# Side-chain changes in a minibinder against an Rgg domain

The target is the Rgg C-terminal domain-containing protein, an HTH-type transcriptional regulator from *Streptococcus anginosus*. The sequence used may be just one domain of it.

Target: MDIWGLYELKLFAFCTTILSSKLYTQYTKEMINRKDFLGLFESNRYTIHTIFINGFFLAIESRHFAEAAFFENWIKAHFYKENEAYLRIVFKFAQGELLFLQGNKENGLKQMKQAVHILQLLDCQTSAEYYQNGIEKLLKEN

Starting binder, 92 residues: DERLEELGQRLLALMRKGGAKHVPPQMDVLAEMFRVRPDDYPFSVSVVQSFIVLGARSPDAKREARRRVLRLLREHGIDERAYARYLDALRN

Backbone model:
């Protein structure tokens, strides 16, 4: 019986706004500790990476910095391929947001703006606008 | 929210089991989550999107997900047009 398939992974990837950061992190750690995880990751690379970047953002925005470090370290250890450039840009933005919320507002903001600028240069207008709005919301609330 | 934390734990317990037979109980939990914050649109949209993921499992699951989403909207006086694109994703 295949207990963990594409549907379970996709459902989990959508759970970032319906689960607490702590529950999301706990379940992610359970996933990577499965005996079959290596095969699961090889077969579902994009979805697994989505789970981790979503968890990273959730932890950052929840101010759960220990959990943010968990997601960040995993992403660094299993870093995006060169043909996954969009994910690299998004990760750079998330790291900037983390720096900002941890008190390094100047370097955090600079890094977030660099990520948006890269999206603009690549003509990724929808994404650039989305993350620029994220910066503006962050500045208004902090 | 203590209620959402409890519901989240129940959803994860069902997801750990996997398989199609656990889809109806997962939809029950999602419906309860929607009822906690029906007016929190980033949250309620995420719940409806989770119904879509569960509905992709089979044509029967899709029909049931659509039925449950429509019921939740009706129960809370929410115009279906606010969720039109999500309801279209649940159409045969």
């Amino acid at each position: 019986m295949d207990i963990w398939g594409l549907y379970e992974l996709k459902l989990f990837a959508f759970c970032t706004t319906i689960l607490s950061s702590k529950l999301y992190t706990q379940y992610t750690k359970e996933m990577i500790n499965r005996k079959d995880f290596l095969g699961l990751f090889e077969s579902n690379r994009y979805t697994i990476h989505t789970i981790f970047i979503n968890g990273f953002f959730l932890a950052i925005e929840s101010r759960h910095f220990a959990e943010a470090a968990f997601f960040e370290n995993w992403i660094k250890a299993h870093f995006y391929k060169e043909n996954e450039a969009y994910l690299r840009i998004v990760f750079k933005f998330a790291q900037g947001e983390l720096l900002f919320l941890q008190g390094n507002k100047e370097n955090g903001l600079k890094q977030m703006k660099q990520a948006v600028h890269i999206l603009q240069l690549l003509d990724c207008q929808t994404s650039a606008e989305y993350y620029q709005n994220g910066i503006e919301k962050l500045l208004k609330e902090n | 929210d203590e209620r959402l934390e409890e519901l989240g734990q129940r959803l994860l317990a069902l997801m750990r089991k996997g398989g199609a037979k656990h889809v109806p109980p997962q939809m029950d939990v999602l419906a309860e989550m929607f009822r906690v914050r029906p007016d929190d649109y980033p949250f309620s949209v995420s719940v409806v999107q989770s119904f879509i993921v569960l509905g992709a499992r089979s044509p029967d699951a899709k029909r049931e997900a659509r039925r449950r989403v429509l019921r939740l909207l009706r129960e809370h006086g929410i115009d279906e047009r606010a969720y039109a694109r999500y309801l279209d994703a649940l159409r045969n």

The site is a largely helical surface near the target's N-terminus. The binder's first helix initially lies against target L11, F12, L19, L23 and Y27, while its third meets target Y7, K10, L11, F14 and I18. All structures and outcomes here come from computation, with nothing measured in the laboratory.

## 1. What do K17E and S50G do together?

The mutant is predicted to bind much worse. Binder K17 only grazed target I3, and binder S50 lay close to target L11, F14 and I18. No reliable pose emerges, so charge reversal and glycine's tendency to loosen helices both remain possible causes.

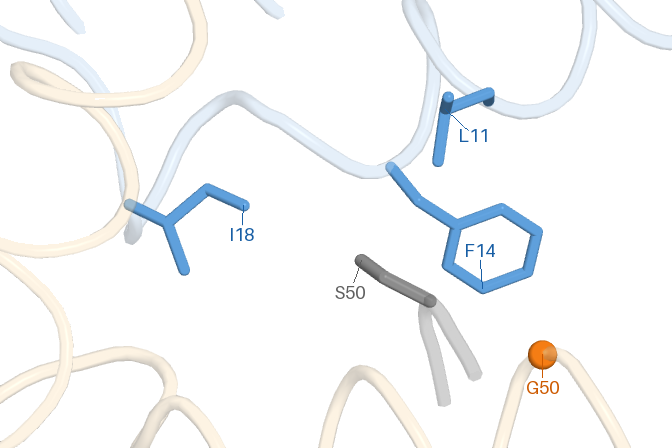
S50G laid onto the earlier pose, with the old side chain gray, the new one orange and target L11, F14 and I18 blue. In every panel, a dashed line is a polar contact in that particular model; some don't hold up in repeat predictions, and the text doesn't count them.

## 2. How does L11V with L30K fare?

Predicted affinity is far lower, and the binder cannot be placed with confidence. Both binder leucines lightly touched target I18, with L11 also near target C15. Shortening one or charging the other may disturb the binder's own packing.

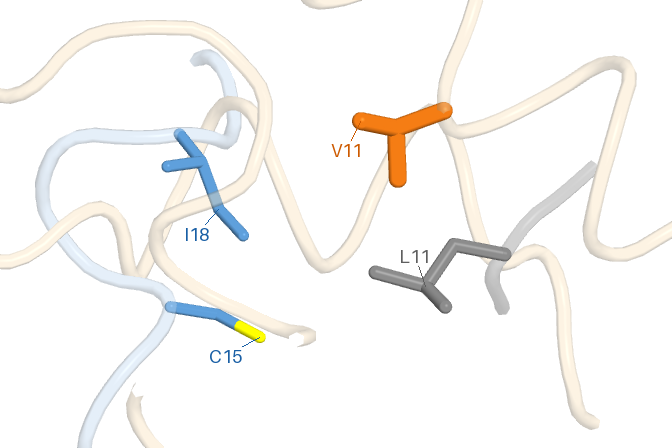
L11V laid onto the earlier pose, beside target C15 and I18.

## 3. What follows from L12M and M15I?

The modelled interaction gets stronger, making this the best design so far. Binder position 12 keeps target Y27 and trades L19 and L23 for F12 and C15. Binder position 15 keeps target L11, trades F12 and Y27 for W4 and E8, and gains a backbone hydrogen bond with W4. The pair may fit this largely nonpolar surface more closely, though neither change can be credited alone.

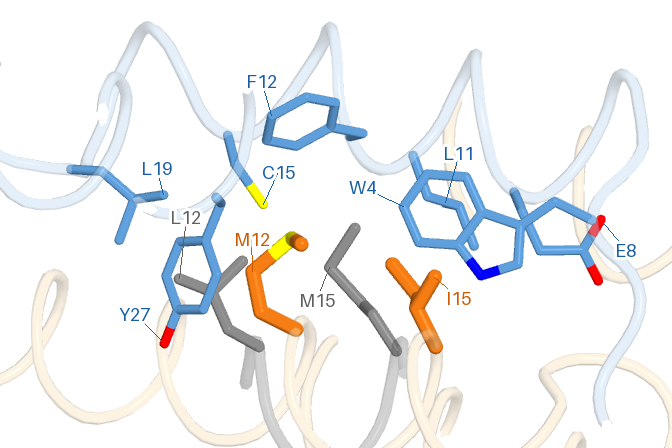
L12M and M15I among target W4, E8, L11, F12, C15, L19 and Y27.

## 4. Where does L4V with I15M rank?

It ranks far lower in the prediction. In the first helix, the shorter binder V4 hardly reaches target I18, which leucine packed against. Binder M15 still meets target W4, E8 and L11 but lacks the backbone hydrogen bond with W4. Either loss could matter.

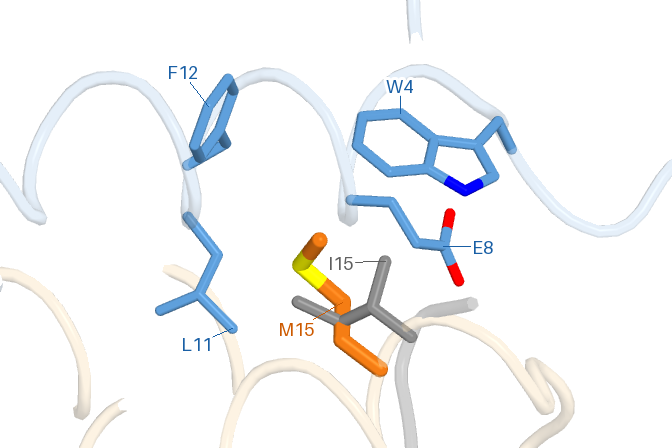
I15M beside target W4, E8, L11 and F12.

## 5. What is the effect of F43H?

Predicted binding becomes much worse. Binder F43, in the third helix, rested on target F14 and I18, whereas histidine only brushes T17 and I18. A smaller, more polar ring probably covers this hydrophobic patch poorly.

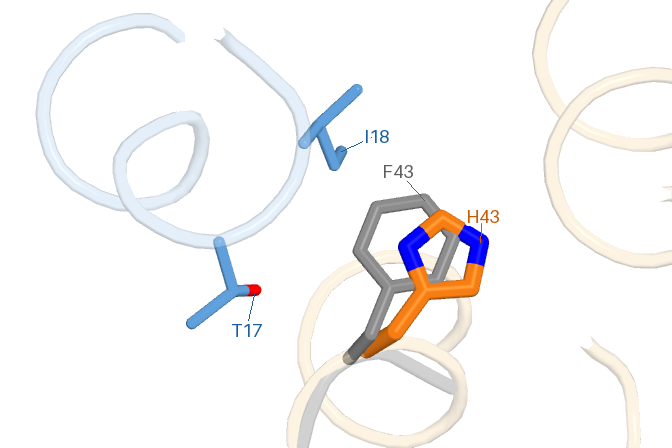
F43H near target T17 and I18, with the old binder laid onto the new pose.

## 6. And F43Y?

This mutant comes out behind in the prediction, though less severely. Binder Y43 keeps target I18 but loses F14, and hydrogen bonds with target S20 and W4 disappear elsewhere. The added hydroxyl may suit these nonpolar surroundings poorly.

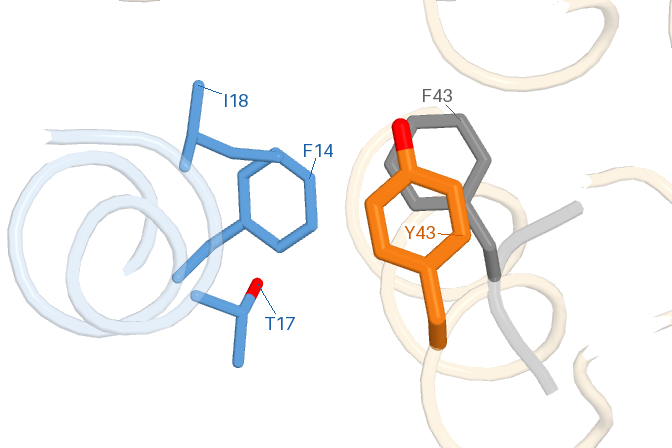
F43Y with target F14, T17 and I18.

## 7. What does M12F do?

Predicted affinity is higher, and this becomes the best design so far. Binder F12 keeps target F12 and Y27, gives up C15, and reaches W4 and E30. Binder R16 and A56 gain backbone hydrogen bonds with target W4 and Y7, respectively, while binder E5 loses one with target S20. A broad ring plausibly fills this aromatic cluster better than methionine.

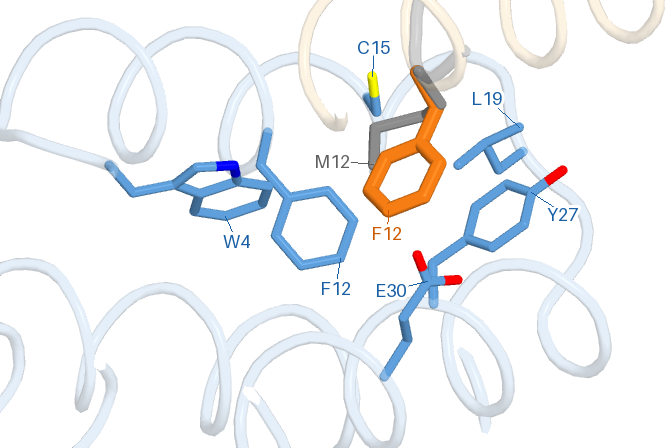
M12F among target W4, F12, C15, L19, Y27 and E30.

## 8. How does L11E compare?

The modelled interaction gets much weaker. Binder L11 packed against target F14, and with glutamate there is no dependable pose. Burying a charge beside that ring is probably costly.

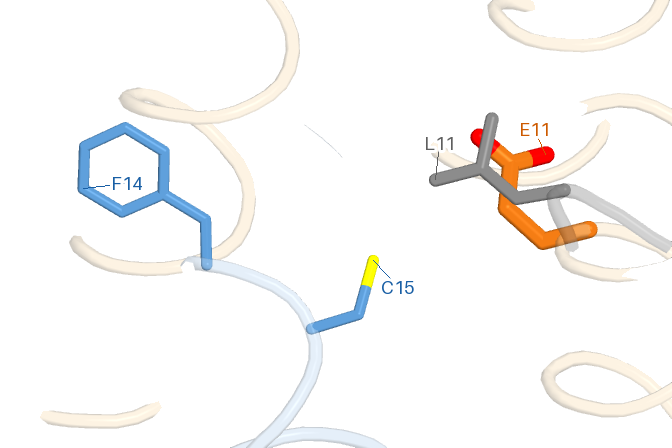
L11E near target F14 and C15.

## 9. What about L11Y?

It is predicted to bind far worse. Binder Y11 contacts target C15 and I18 instead of F14, while binder L4, F12 and I15 lose packing on target I18, E30 and W4, respectively. The larger side chain seems to displace its neighbours, suggesting that size matters here as well as polarity.

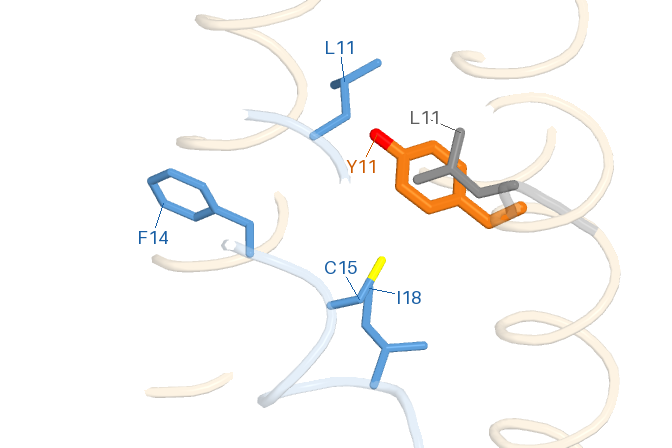
L11Y among target L11, F14, C15 and I18.

## 10. What happens with I15G and K17D?

The mutant falls far behind in the prediction and has no trustworthy pose. Glycine removes the binder side chain that met target W4, E8 and L11. Aspartate reverses a binder charge just touching target M1 and D2. Lost packing, repulsion or a less stable helix could each contribute.

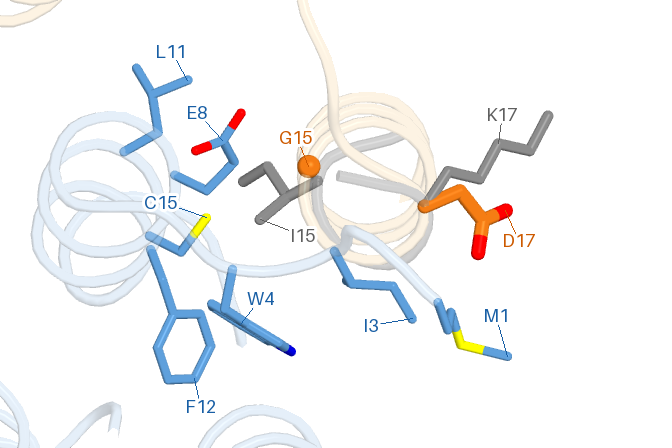
I15G and K17D with target M1, I3, W4, E8, L11, F12 and C15.

## 11. How do I15H and R57K perform?

Predicted affinity drops sharply, and the binder's placement is uncertain. Histidine brings a polar ring to the binder position facing target W4 and L11. Lysine keeps the charge of binder R57, which lay on target Y7 and paired with E8, but lacks its flat guanidinium group. Their effects cannot be separated.

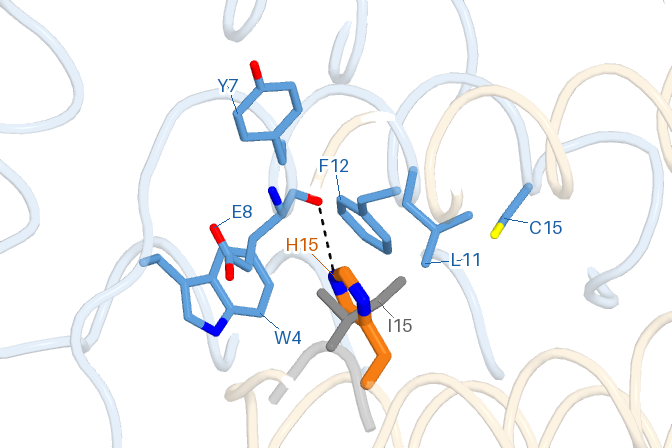
I15H beside target W4, Y7, E8, L11, F12 and C15.

## 12. What comes of K17W?

It ranks much lower in the prediction. Like lysine, binder W17 only skims target M1 and D2, although neighbouring binder R16 stops packing on target E30. These contacts do not explain so large a drop.

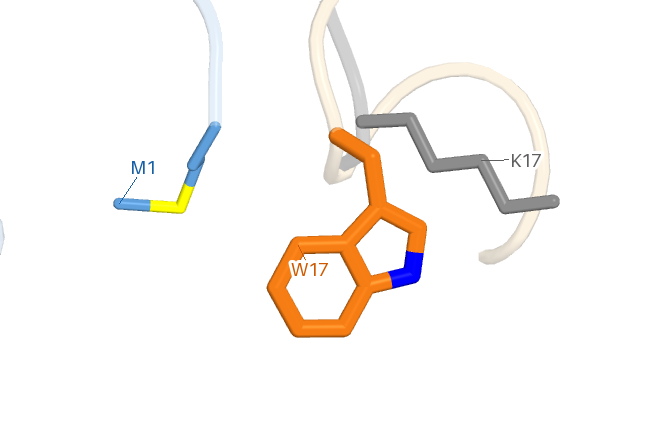
K17W near target M1.

## 13. What does R57M change?

The mutant is predicted to bind worse. Binder M57, in the third helix, still lies against target Y7 but cannot form the salt bridge with target E8. With the other contacts preserved, the missing charge pair is the likely cause.

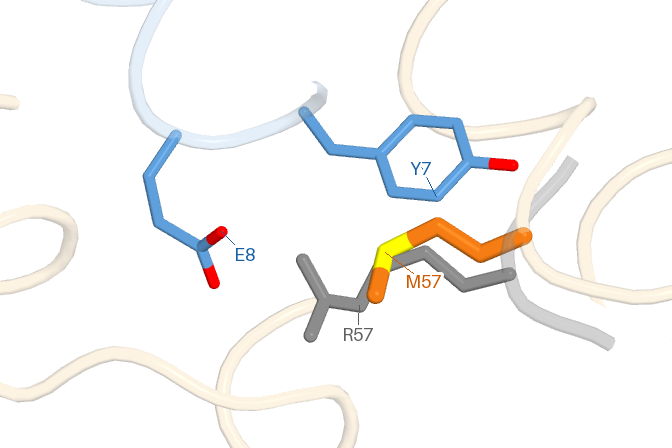
R57M with target Y7 and E8.

## 14. How does R16K fare?

The modelled interaction gets weaker. Binder K16 retains the salt bridge with target E30 and backbone hydrogen bonds with target W4 and R34, but no longer packs against E30. Arginine's broader tip appears to contribute something beyond charge.

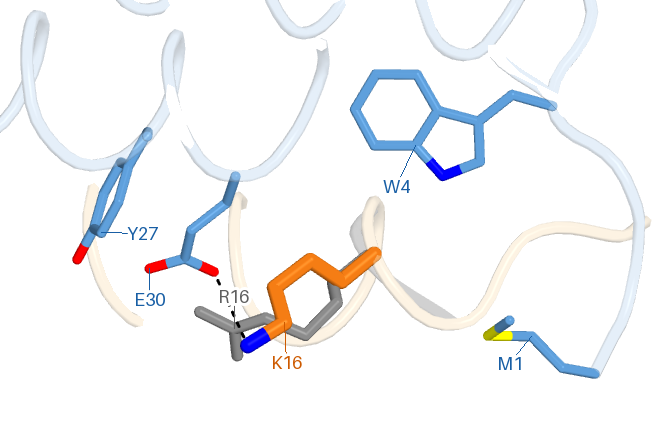
R16K among target M1, W4, Y27 and E30.

## 15. Where do I15M and D28E leave the design?

It comes out far behind in the prediction. Binder M15 trades packing on target E8 for target F12, and binder L4, L11 and R16 each lose a contact. Binder position 28, in the second helix, has no steady target contact before or after. Suspicion therefore falls on the flexible methionine, though it is not tested alone.

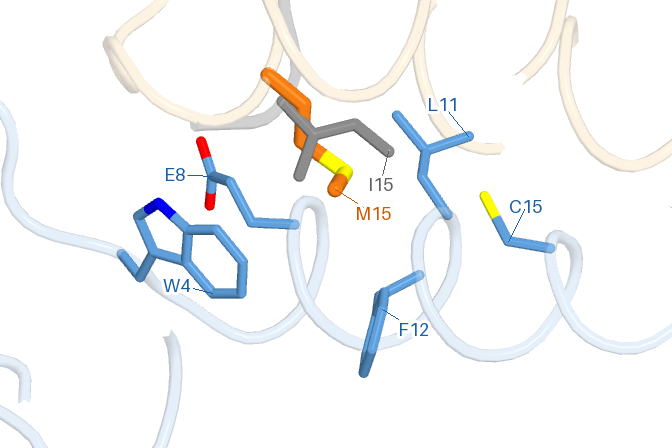
I15M with target W4, E8, L11, F12 and C15.

## 16. What is the result of V53Y?

Predicted affinity is lower. Binder V53, in the third helix, nestled among target Y7, K10 and L11, but tyrosine keeps only K10. The ring is probably too bulky for that space.

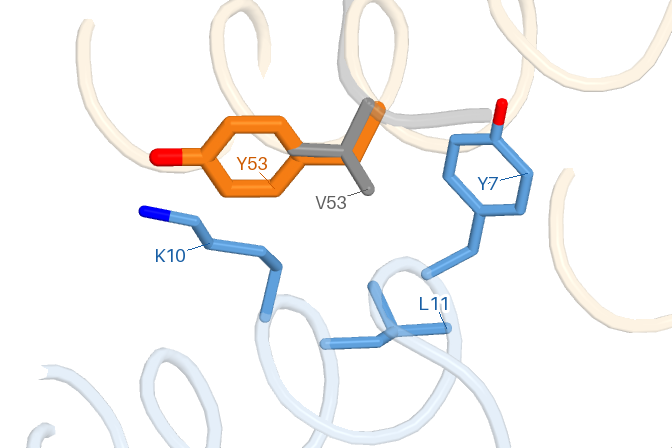
V53Y beside target Y7, K10 and L11.

## 17. What do M33F and R57V do together?

The pair is predicted to bind much worse. In the second helix, binder F33 keeps target I18 but loses the F14 contact that methionine made. Binder V57 keeps target Y7 but loses the salt bridge with E8. That second loss echoes R57M, though the share of each change is unknown.

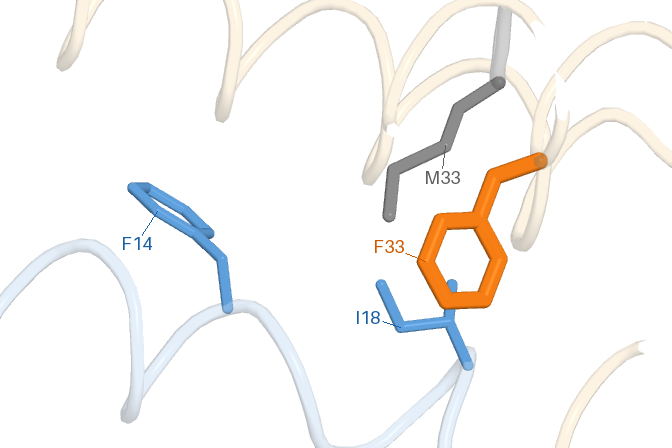
M33F with target F14 and I18.

## 18. How does F43D rank?

It ranks far lower in the prediction. Binder D43 leaves target I18 and barely reaches T17, while binder L11 and M33 lose target F14. As with histidine and tyrosine, greater polarity seems ill suited to this patch.

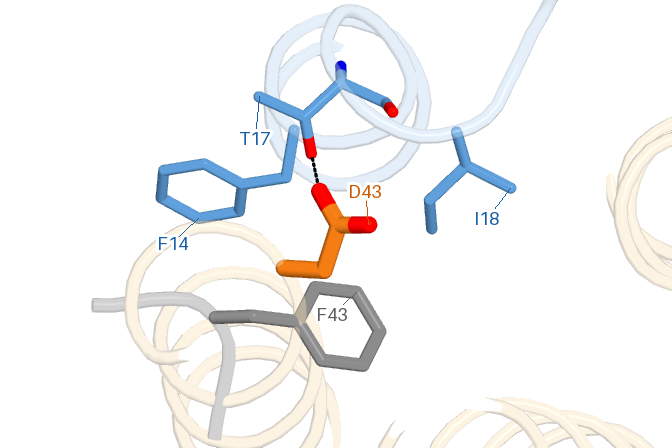
F43D near target F14, T17 and I18.

## The best design and what the target wants

The best design overall is mutant 7, which carries L12F and M15I relative to the start. It has a confidently modelled interface and is predicted to bind better than the starting binder.

Final binder: DERLEELGQRLFALIRKGGAKHVPPQMDVLAEMFRVRPDDYPFSVSVVQSFIVLGARSPDAKREARRRVLRLLREHGIDERAYARYLDALRN

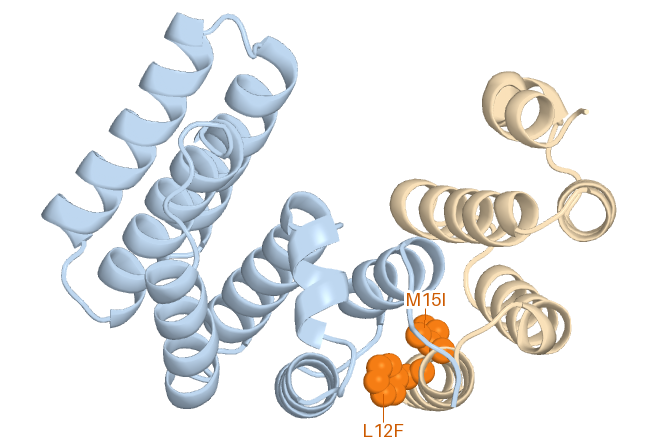
The final complex, with the target pale blue, the binder pale orange and the side chains that differ from the start as orange spheres.

The predictions favor closely fitted hydrophobic side chains flanked by arginines. Binder position 12 does best with phenylalanine among target W4, F12 and Y27. Position 15 appears to suit isoleucine against target W4 and L11, although its alternatives were always paired with other changes. Around target F14 and I18, the models prefer leucine at binder 11 and phenylalanine at 43, with binder L4 and M33 adding packing. Binder 53 suits a compact valine beside target Y7, K10 and L11.

Arginines at binder 16 and 57 are favored as partners for target E30 and E8, and lysine is best kept at 17 for reasons that remain unclear. The predictions argue against polar or charged groups at binder 11 and 43, bulky rings at 11 and 53, and giving up either arginine.